# Mutating a nanobody against pyridoxal phosphate homeostasis protein

The target is bacterial pyridoxal phosphate homeostasis protein: MSELVERLAHVRARIERASLAVGRDPAAVKLLAVSKMQSPERVLEAVRAGLLAFGENRVQEAEGKIPAVTAACDSPIEWHLIGGLQRNKARRAVELFDVIESVDRLELLVALEKAASERGVRPRILLQVNIDRELQKGGCMPSKLAELAAEADACPSLELVGLMAIPRAWDNPEQVRPAFARLRGLLADLNRTRPRERALRELSMGMTSDYEVAVQEGATLLRIGTALFGERERK

The starting nanobody, with each chain numbered sequentially rather than by an antibody scheme: QVQLQESGGGLVQAGGSLRLSCAASGNVDDDIVMGWYRQAPGKEREFVAGIQLSSPDYADSVKGRFTISRDNAKNTVYLQMNSLKPEDTAVYYCAAYDFDIRREYWGQGTQVTVSS

In silico complex, binder last:
């Protein structure tokens, strides 16, 4: 049994405990393995351990990794782009990823719609919100969110499914709880004016240091890196 | 590369008004976020107001008193500060974020002092 399998079991047990503490079904929470800087071989090890969803930060890194993993296994892997995306890489992102979690501006949304339409695909997207209004973070200003969501709804080749945030890091993970609650509130606000068949359901929030709190606050997708893969090897 | 130049700070009595300006020069993207942060002595820098295209956003402590606006032709943002309180005393920093290159930019800051 590899260390990755043991780490995965630990993470899943903590997700279950956090879910039950607030009366949530643990099955409502999906684990996204953050594979940035991980080799295709490490990804395949994770696939053999039962992980079927992976997050990558950069298109360039994913260009080599996704085909290599796909060529080496038959498992249906869901690939998410979770890092910032430059407009000029929109076409390549649509080719590589099933889900793009980092949509935060109109010009990127337009570029993604064009690329998806031209290729005849309909990727899922999440809107990234700068929930703490930290300048150095990506994400749209919270006040822009309703407008951006409306524009996404007008994109027939994109499926808006939810919201993503990367809150300020805190030494005590309880301090992040208000940011998670705010993102959940923004999702609820958007849903008040949406038809039921287009209700947004995804909250991508929570990482290695704070995922238990994120689960308690309603996260549906957790972005877990070092808790699964361990600390990064030196270059 | 973007450079930011603030102006308009100064000393004002409580209840008064000031208008801050921040001119951006260099290669400015249409989707760039521009805004204002402030730092009082002994406190962390905090968000005041930001604007993405035409959508303004405000910290709760200034909502209703401050107005951010943007002149895209001049690549300049303004912060109209009304009904100033002593608690608004701080160094005010203009800031910008470029989504495509994921880079933040900061001005040097301008002092606003509100006397009671």
């Amino acid at each position: 049994m590899s260390e990755l399998v043991e780490r995965l079991a630990h993470v899943r047990a903590r997700i279950e405990r956090a879910s039950l503490a607030v009366g949530r079904d643990p099955a409502a929470v999906k684990l996204l393995a953050v594979s940035k800087m991980q080799s295709p071989e490490r990804v395949l090890e994770a696939v053999r351990a039962g992980l079927l969803a992976f997050g990558e930060n950069r298109v360039q890194e994913a260009e080599g990794k996704i085909p290599a993993v796909t060529a080496a296994c038959d498992s249906p892997i869901e690939w998410h782009l979770i890092g910032g995306l430059q407009r000029n890489k929109a076409r390549r992102a649509v080719e590589l990823f099933d889900v793009i979690e980092s949509v935060d501006r109109l010009e990127l949304l337009v570029a993604l719609e064009k690329a998806a339409s031209e290729r005849g695909v309909r990727p899922r997207i999440l809107l990234q919100v700068n929930i703490d209004r930290e300048l150095q973070k990506g994400g749209c200003m919270p006040s822009k969110l309703a407008e951006l969501a409306a524009e996404a709804d007008a994109c027939p080749s994109l499926e808006l499914v939810g919201l993503m945030a990367i809150p300020r890091a805190w030494d005590n993970p309880e301090q992040v709880r208000p940011a998670f609650a705010r993102l959940r509130g923004l999702l609820a606000d958007l849903n008040r004016t949406r038809p039921r068949e287009r209700a947004l359901r995804e909250l991508s929030m929570g990482m290695t240091s704070d995922y238990e709190v994120a689960v308690q606050e309603g996260a549906t997708l957790l972005r877990i890196g070092t808790a699964l893969f361990g600390e990064r090897e030196r270059k | 590369q973007v450079q930011l130049q603030e102006s308009g700070g100064g000393l004002v009595q409580a209840g008064g008004s000031l208008r801050l300006s921040c001119a951006a020069s260099g290669n400015v993207d249409d989707d760039i976020v521009m805004g204002w942060y402030r730092q009082a002595p002994g406190k962390e820098r905090e968000f005041v107001a930001g604007i993405q295209l035409s959508s303004p956003d405000y910290a709760d402590s200034v909502k209703g008193r401050f107005t951010i606006s943007r002149d895209n032709a001049k690549n300049t943002v303004y912060l109209q500060m009304n009904s100033l309180k002593p608690e608004d005393t701080a160094v005010y920093y203009c800031a910008a974020y470029d989504f495509d290159i994921r880079r933040e930019y900061w001005g040097q800051g301008t002092q606003v002092t509100v006397s009671s």

Nothing here is measured; every structure and outcome is a prediction.

## 1. G50→R

Problem: Is G50→R a predicted improvement over the starting design?

Solution: No, it's a big step backward. G50, in the binder's CDR2, has no lasting target contact, yet with arginine there the complex cannot be modelled reliably. A long, charged side chain probably lacks room where glycine sat.

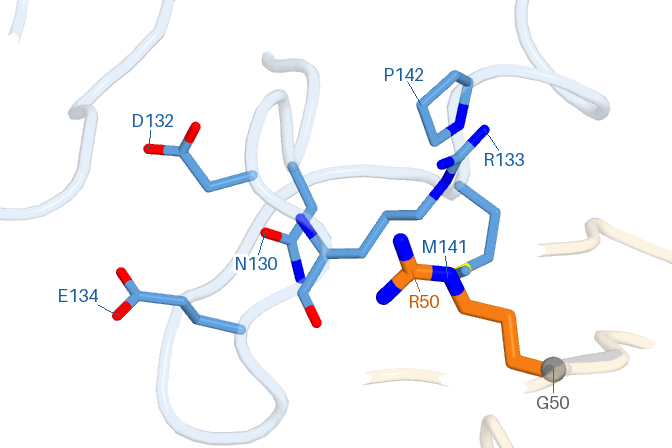
G50→R overlaid on the earlier pose near target R133, E134 and M141, with the old side chain gray, the new one orange and target residues blue. Here and below, any dashes link polar atoms that lie close in one sampled model; only those that persist from model to model count as bonds in the text.

## 2. D57→W

Problem: Is the D57→W mutant predicted to bind more tightly than the working design?

Solution: No, far less tightly. In CDR2, D57 forms a salt bridge with the target's R133, rests against M141 and S143, and hydrogen-bonds to the S143 backbone. Tryptophan yields no trustworthy pose, plausibly because it cannot replace the carboxylate's polar bonds.

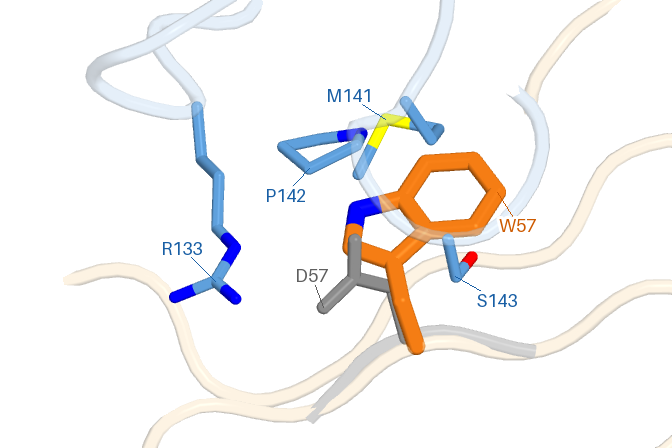
D57→W overlaid on the earlier pose near target R133, M141 and S143.

## 3. D31→K/S55→E/Y58→L

Problem: Is the interaction likely to be reinforced by D31→K/S55→E/Y58→L?

Solution: No, likely badly undermined. D31, in CDR1, lies against the target's R105 and E107. In CDR2, S55 touches target K144 and hydrogen-bonds to E147, while Y58 grazes R133. The mutant has no dependable pose. Lysine near R105 or glutamate near E147 could be repelled, but neither is tested alone.

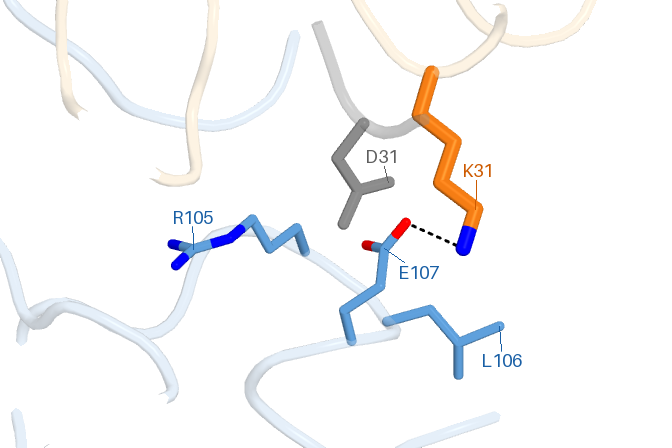
D31→K beside target R105, L106 and E107.

## 4. D31→E

Problem: Is D31→E predicted to be deleterious to binding?

Solution: No, it is advantageous, and this mutant becomes the working design. Glutamate keeps aspartate's contacts with the target's R105 and E107, adds one with L106, and hydrogen-bonds to the backbone of L106 and E107. Its extra carbon apparently supplies useful reach, although it still sits near E107's negative charge. Elsewhere, the binder's E104 gains a hydrogen bond to the target's Q136 backbone.

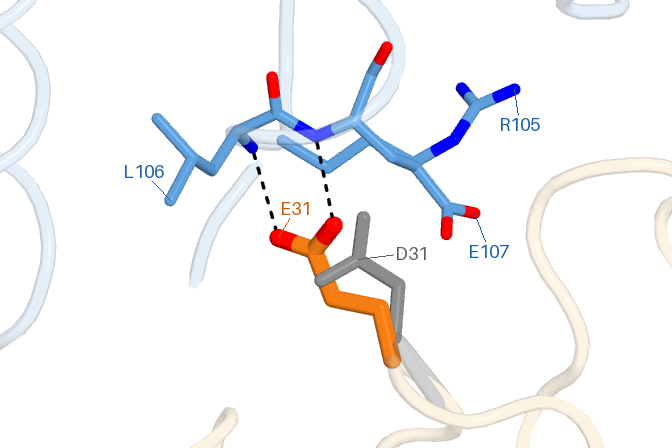
D31→E beside target R105, L106 and E107.

## 5. L53→G/Y97→F/F99→L

Problem: Would switching to the L53→G/Y97→F/F99→L mutant improve our hit, as modelled?

Solution: Yes, it's an improvement, and all three mutations join the working design. Glycine at CDR2 position 53 gives up most of leucine's contact with the target's K144. In CDR3, F97 lies against target L135, Q136 and G138 just as tyrosine did, so the hydroxyl looks dispensable. L99 retains phenylalanine's contacts with target D104 and R105, adds G138, and hydrogen-bonds to R105 through its own backbone.

Meanwhile, the binder's E31 trades its new backbone bonds for a salt bridge with target R87. No single mutation can take the credit.

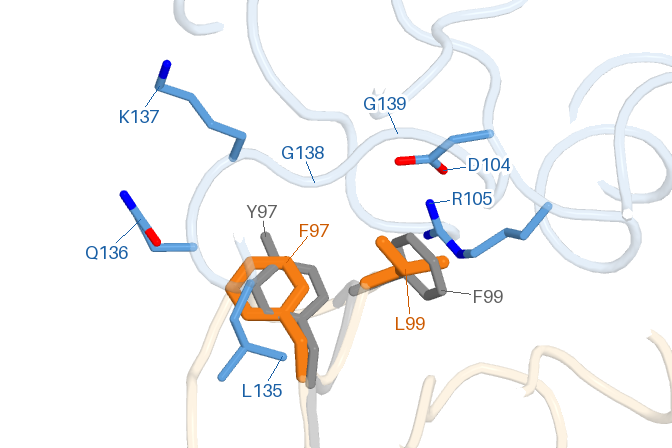
Y97→F/F99→L beside target D104, R105, L135, Q136 and G138.

## 6. D30→S

Problem: Is D30→S a predicted improvement over the working design?

Solution: No, it's on par, and is not kept. Serine at this CDR1 position replaces a like-charge pairing with the target's E107 by a hydrogen bond. That sounds favorable, and the contacts don't explain why it brings no gain.

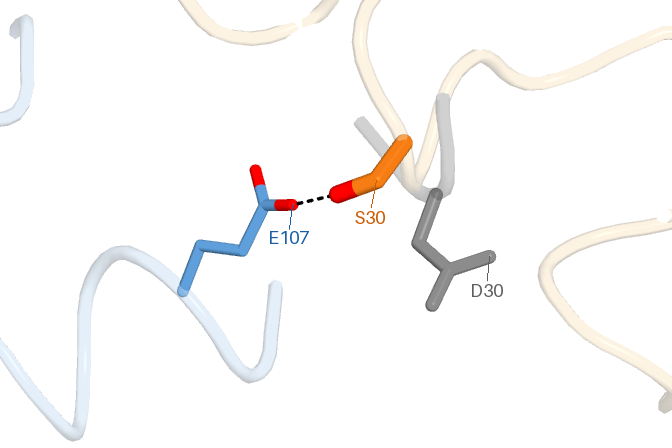
D30→S beside target E107.

## 7. R103→E

Problem: Is the R103→E mutant expected to bind more tightly?

Solution: No, about as tightly, so R103 stays. Neither side chain at this CDR3 position holds a contact with the target, which probably explains why reversing the charge matters so little.

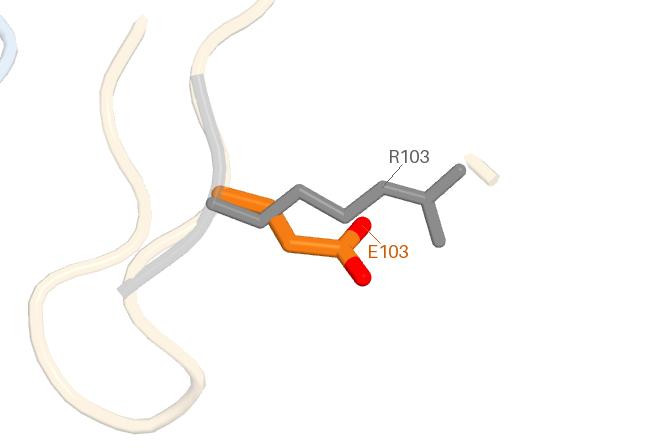
R103→E, with no target residue close enough to draw.

## 8. D30→S/I32→M/R103→E

Problem: Is D30→S/I32→M/R103→E likely to reinforce the interaction?

Solution: No, it likely leaves it as is, and the working design stands. S30 escapes the repulsion from the target's E107, this time without bonding to it. Binder positions 32 and 103 have no persistent contact before or after. The binder's E31 loses its salt bridges to target R87 and R105, at no evident net cost.

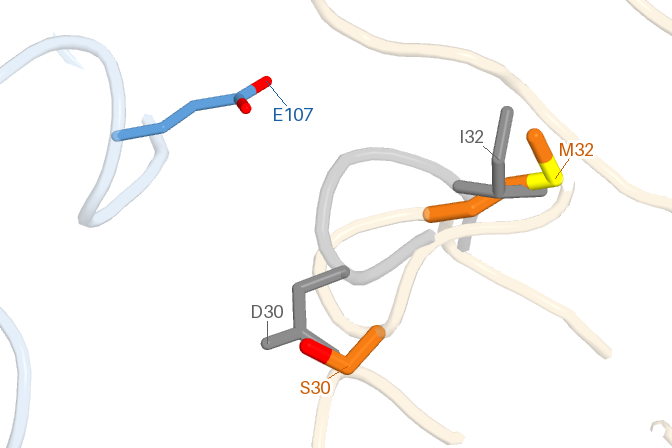
D30→S/I32→M near target E107.

## 9. D30→E/D57→G/Y58→F

Problem: Is D30→E/D57→G/Y58→F deleterious to predicted binding?

Solution: Yes, severely, and no reliable pose emerges. E30 preserves the negative charge that sat near the target's E107, and F58 trims a residue that only brushed R133. G57 removes the side chain that bonded to target R133 and S143. That loss is the leading suspect, given how D57→W fared, though the other mutations may contribute.

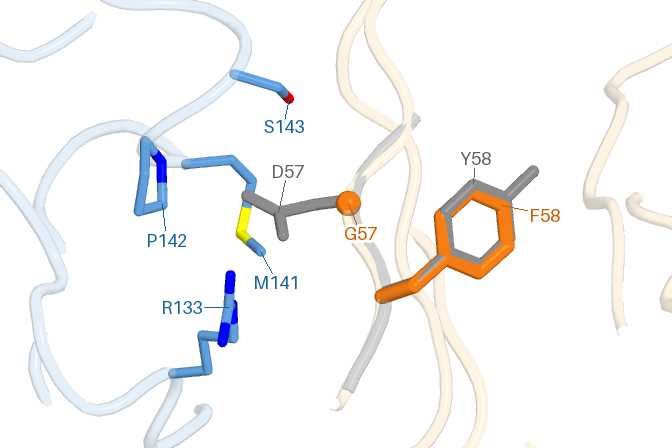
D57→G/Y58→F overlaid on the earlier pose near target R133, M141 and S143.

## 10. D100→K

Problem: Would swapping in D100→K be expected to improve our hit?

Solution: No, it's a major setback. D100, in CDR3, forms salt bridges with the target's R87 and R105, hydrogen-bonds to the R87 backbone and touches Q86. Lysine retains only a contact with R105, and the binder's Q52 also loses its hydrogen bond to target D104. A positive charge seems poorly suited to a spot flanked by arginines.

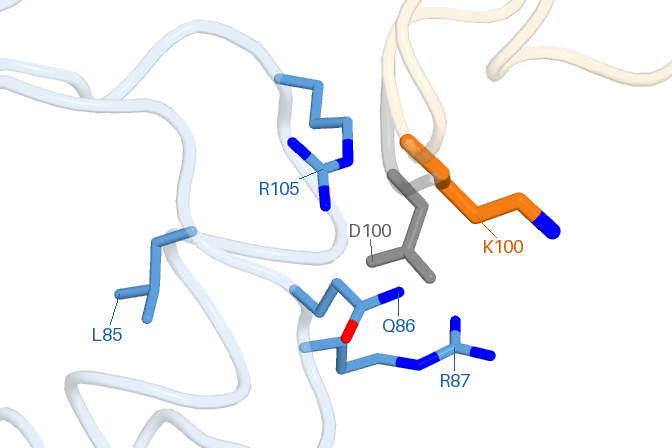
D100→K beside target Q86, R87 and R105.

## 11. S55→G/A96→R/F97→P

Problem: Is S55→G/A96→R/F97→P a predicted improvement?

Solution: No, it's a long step backward. In the working design, S55 meets the target's S143 and K144, A96 skims L135, and F97 covers L135, Q136 and G138. The mutant cannot be placed with confidence. Proline may distort CDR3, or arginine may crowd target L135, but the effects cannot be separated.

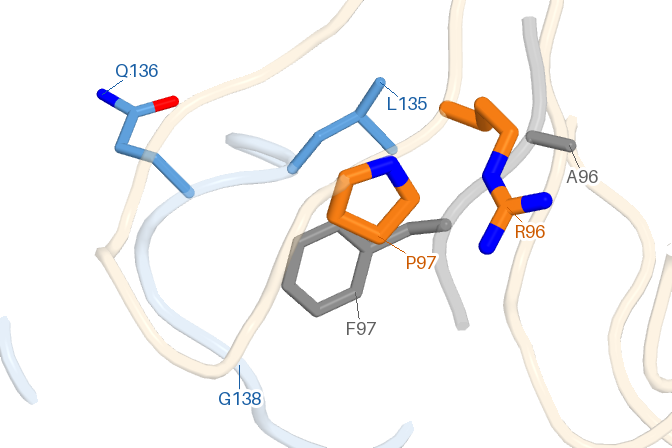
A96→R/F97→P near target L135, Q136 and G138.

## 12. E31→R/D100→V/I101→S

Problem: Is the E31→R/D100→V/I101→S mutant predicted to bind more tightly?

Solution: No, much less tightly. E31 and D100 both form salt bridges with the target's R87 and R105. Their replacements make only glancing contacts: R31 with target E107, and V100 with Q86, R105 and E107. S101 loses isoleucine's faint touch on Q86. Stripping both acids from this basic patch is the probable cause, though it isn't isolated.

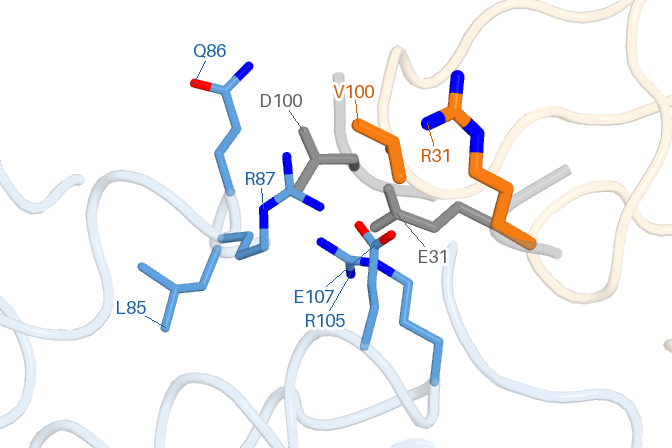
E31→R/D100→V near target Q86, R87, R105 and E107.

## 13. I32→M

Problem: Is I32→M likely to reinforce the interaction?

Solution: No, it is likely left as is, so I32 stays. Neither residue at this CDR1 position engages the target steadily. The neighboring E31 exchanges its salt bridge to target R87 for one to K144, suggesting that it can settle on different partners.

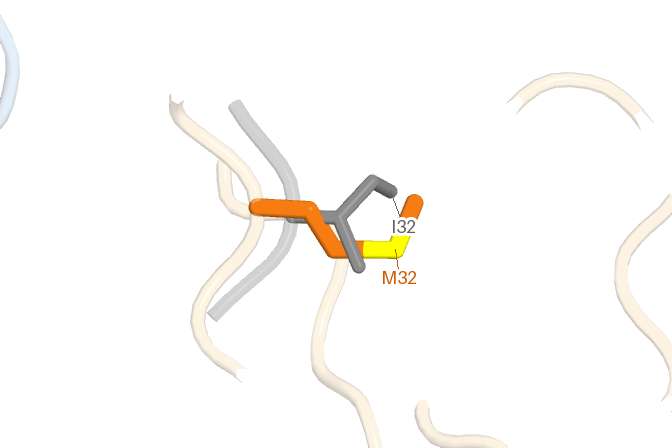
I32→M, with no target residue within drawing range.

## 14. E31→Q/A96→I/F97→S

Problem: Is E31→Q/A96→I/F97→S expected to be deleterious to binding?

Solution: No, it is neutral, and is not adopted. Q31 gives up the salt bridges but hydrogen-bonds to the target's R87, still touches R105, and carries no charge to repel E107. I96, like alanine, only grazes target L135. S97 loses the ring's contacts with Q136 and G138, but stays against L135 and hydrogen-bonds to its backbone. The binder's R102 and E104 pick up contacts with target G138 and Q136 respectively, which may compensate.

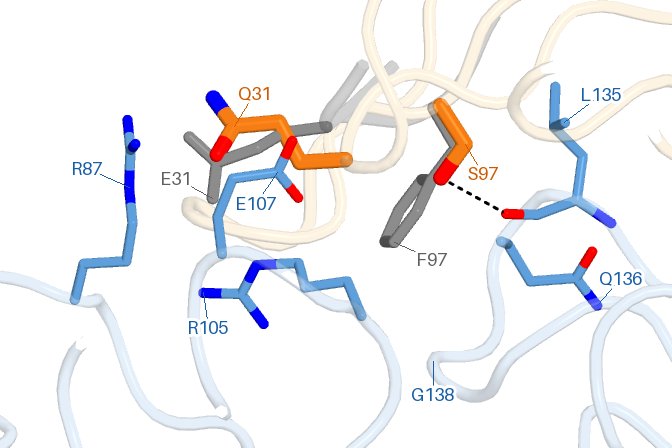
E31→Q/F97→S beside target R87, R105, L135 and Q136.

## What this target wants

The best design carries D31→E/L53→G/Y97→F/F99→L and is predicted to bind far better than the start, with a confidently modelled interface.

Its sequence is: QVQLQESGGGLVQAGGSLRLSCAASGNVDDEIVMGWYRQAPGKEREFVAGIQGSSPDYADSVKGRFTISRDNAKNTVYLQMNSLKPEDTAVYYCAAFDLDIRREYWGQGTQVTVSS

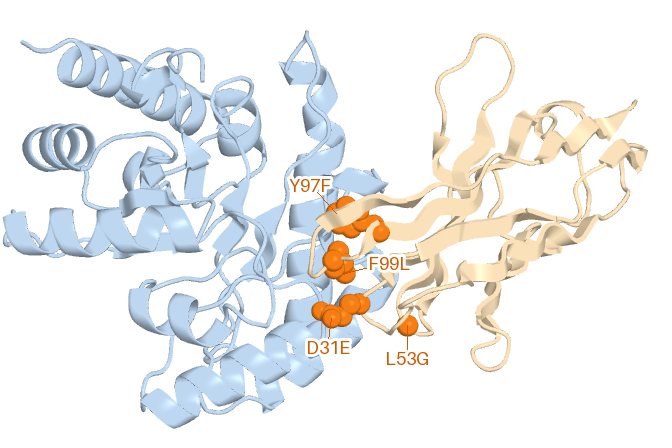
The final complex, with the target pale blue, the binder pale orange and side chains that differ from the start as orange spheres.

The predictions favor aspartates at two binder positions: D57 against the target's R133 and S143, and D100 between R87 and R105. At position 31, glutamate outperforms aspartate, and glutamine is tolerated in combination, suggesting that reach and hydrogen bonding matter more than charge.

The target's L135 is surrounded by the binder's Y37, A95, F97, E104 and W106, while M141 meets V33 and F47. These largely nonpolar contacts look worth preserving, although most go untested, as do Q52's hydrogen bonds to the target backbone and E44's salt bridge to target R168. The best design pairs F97 with L99 and G53, but a ring at 97 does not appear essential.

Binder positions 30, 32 and 103 accept the single mutations tried, without gain. The predictions argue against arginine at 50, replacing D57, or a positive charge at 100. A positive charge at 31 and proline at 97 also look risky, though they appear only alongside other mutations.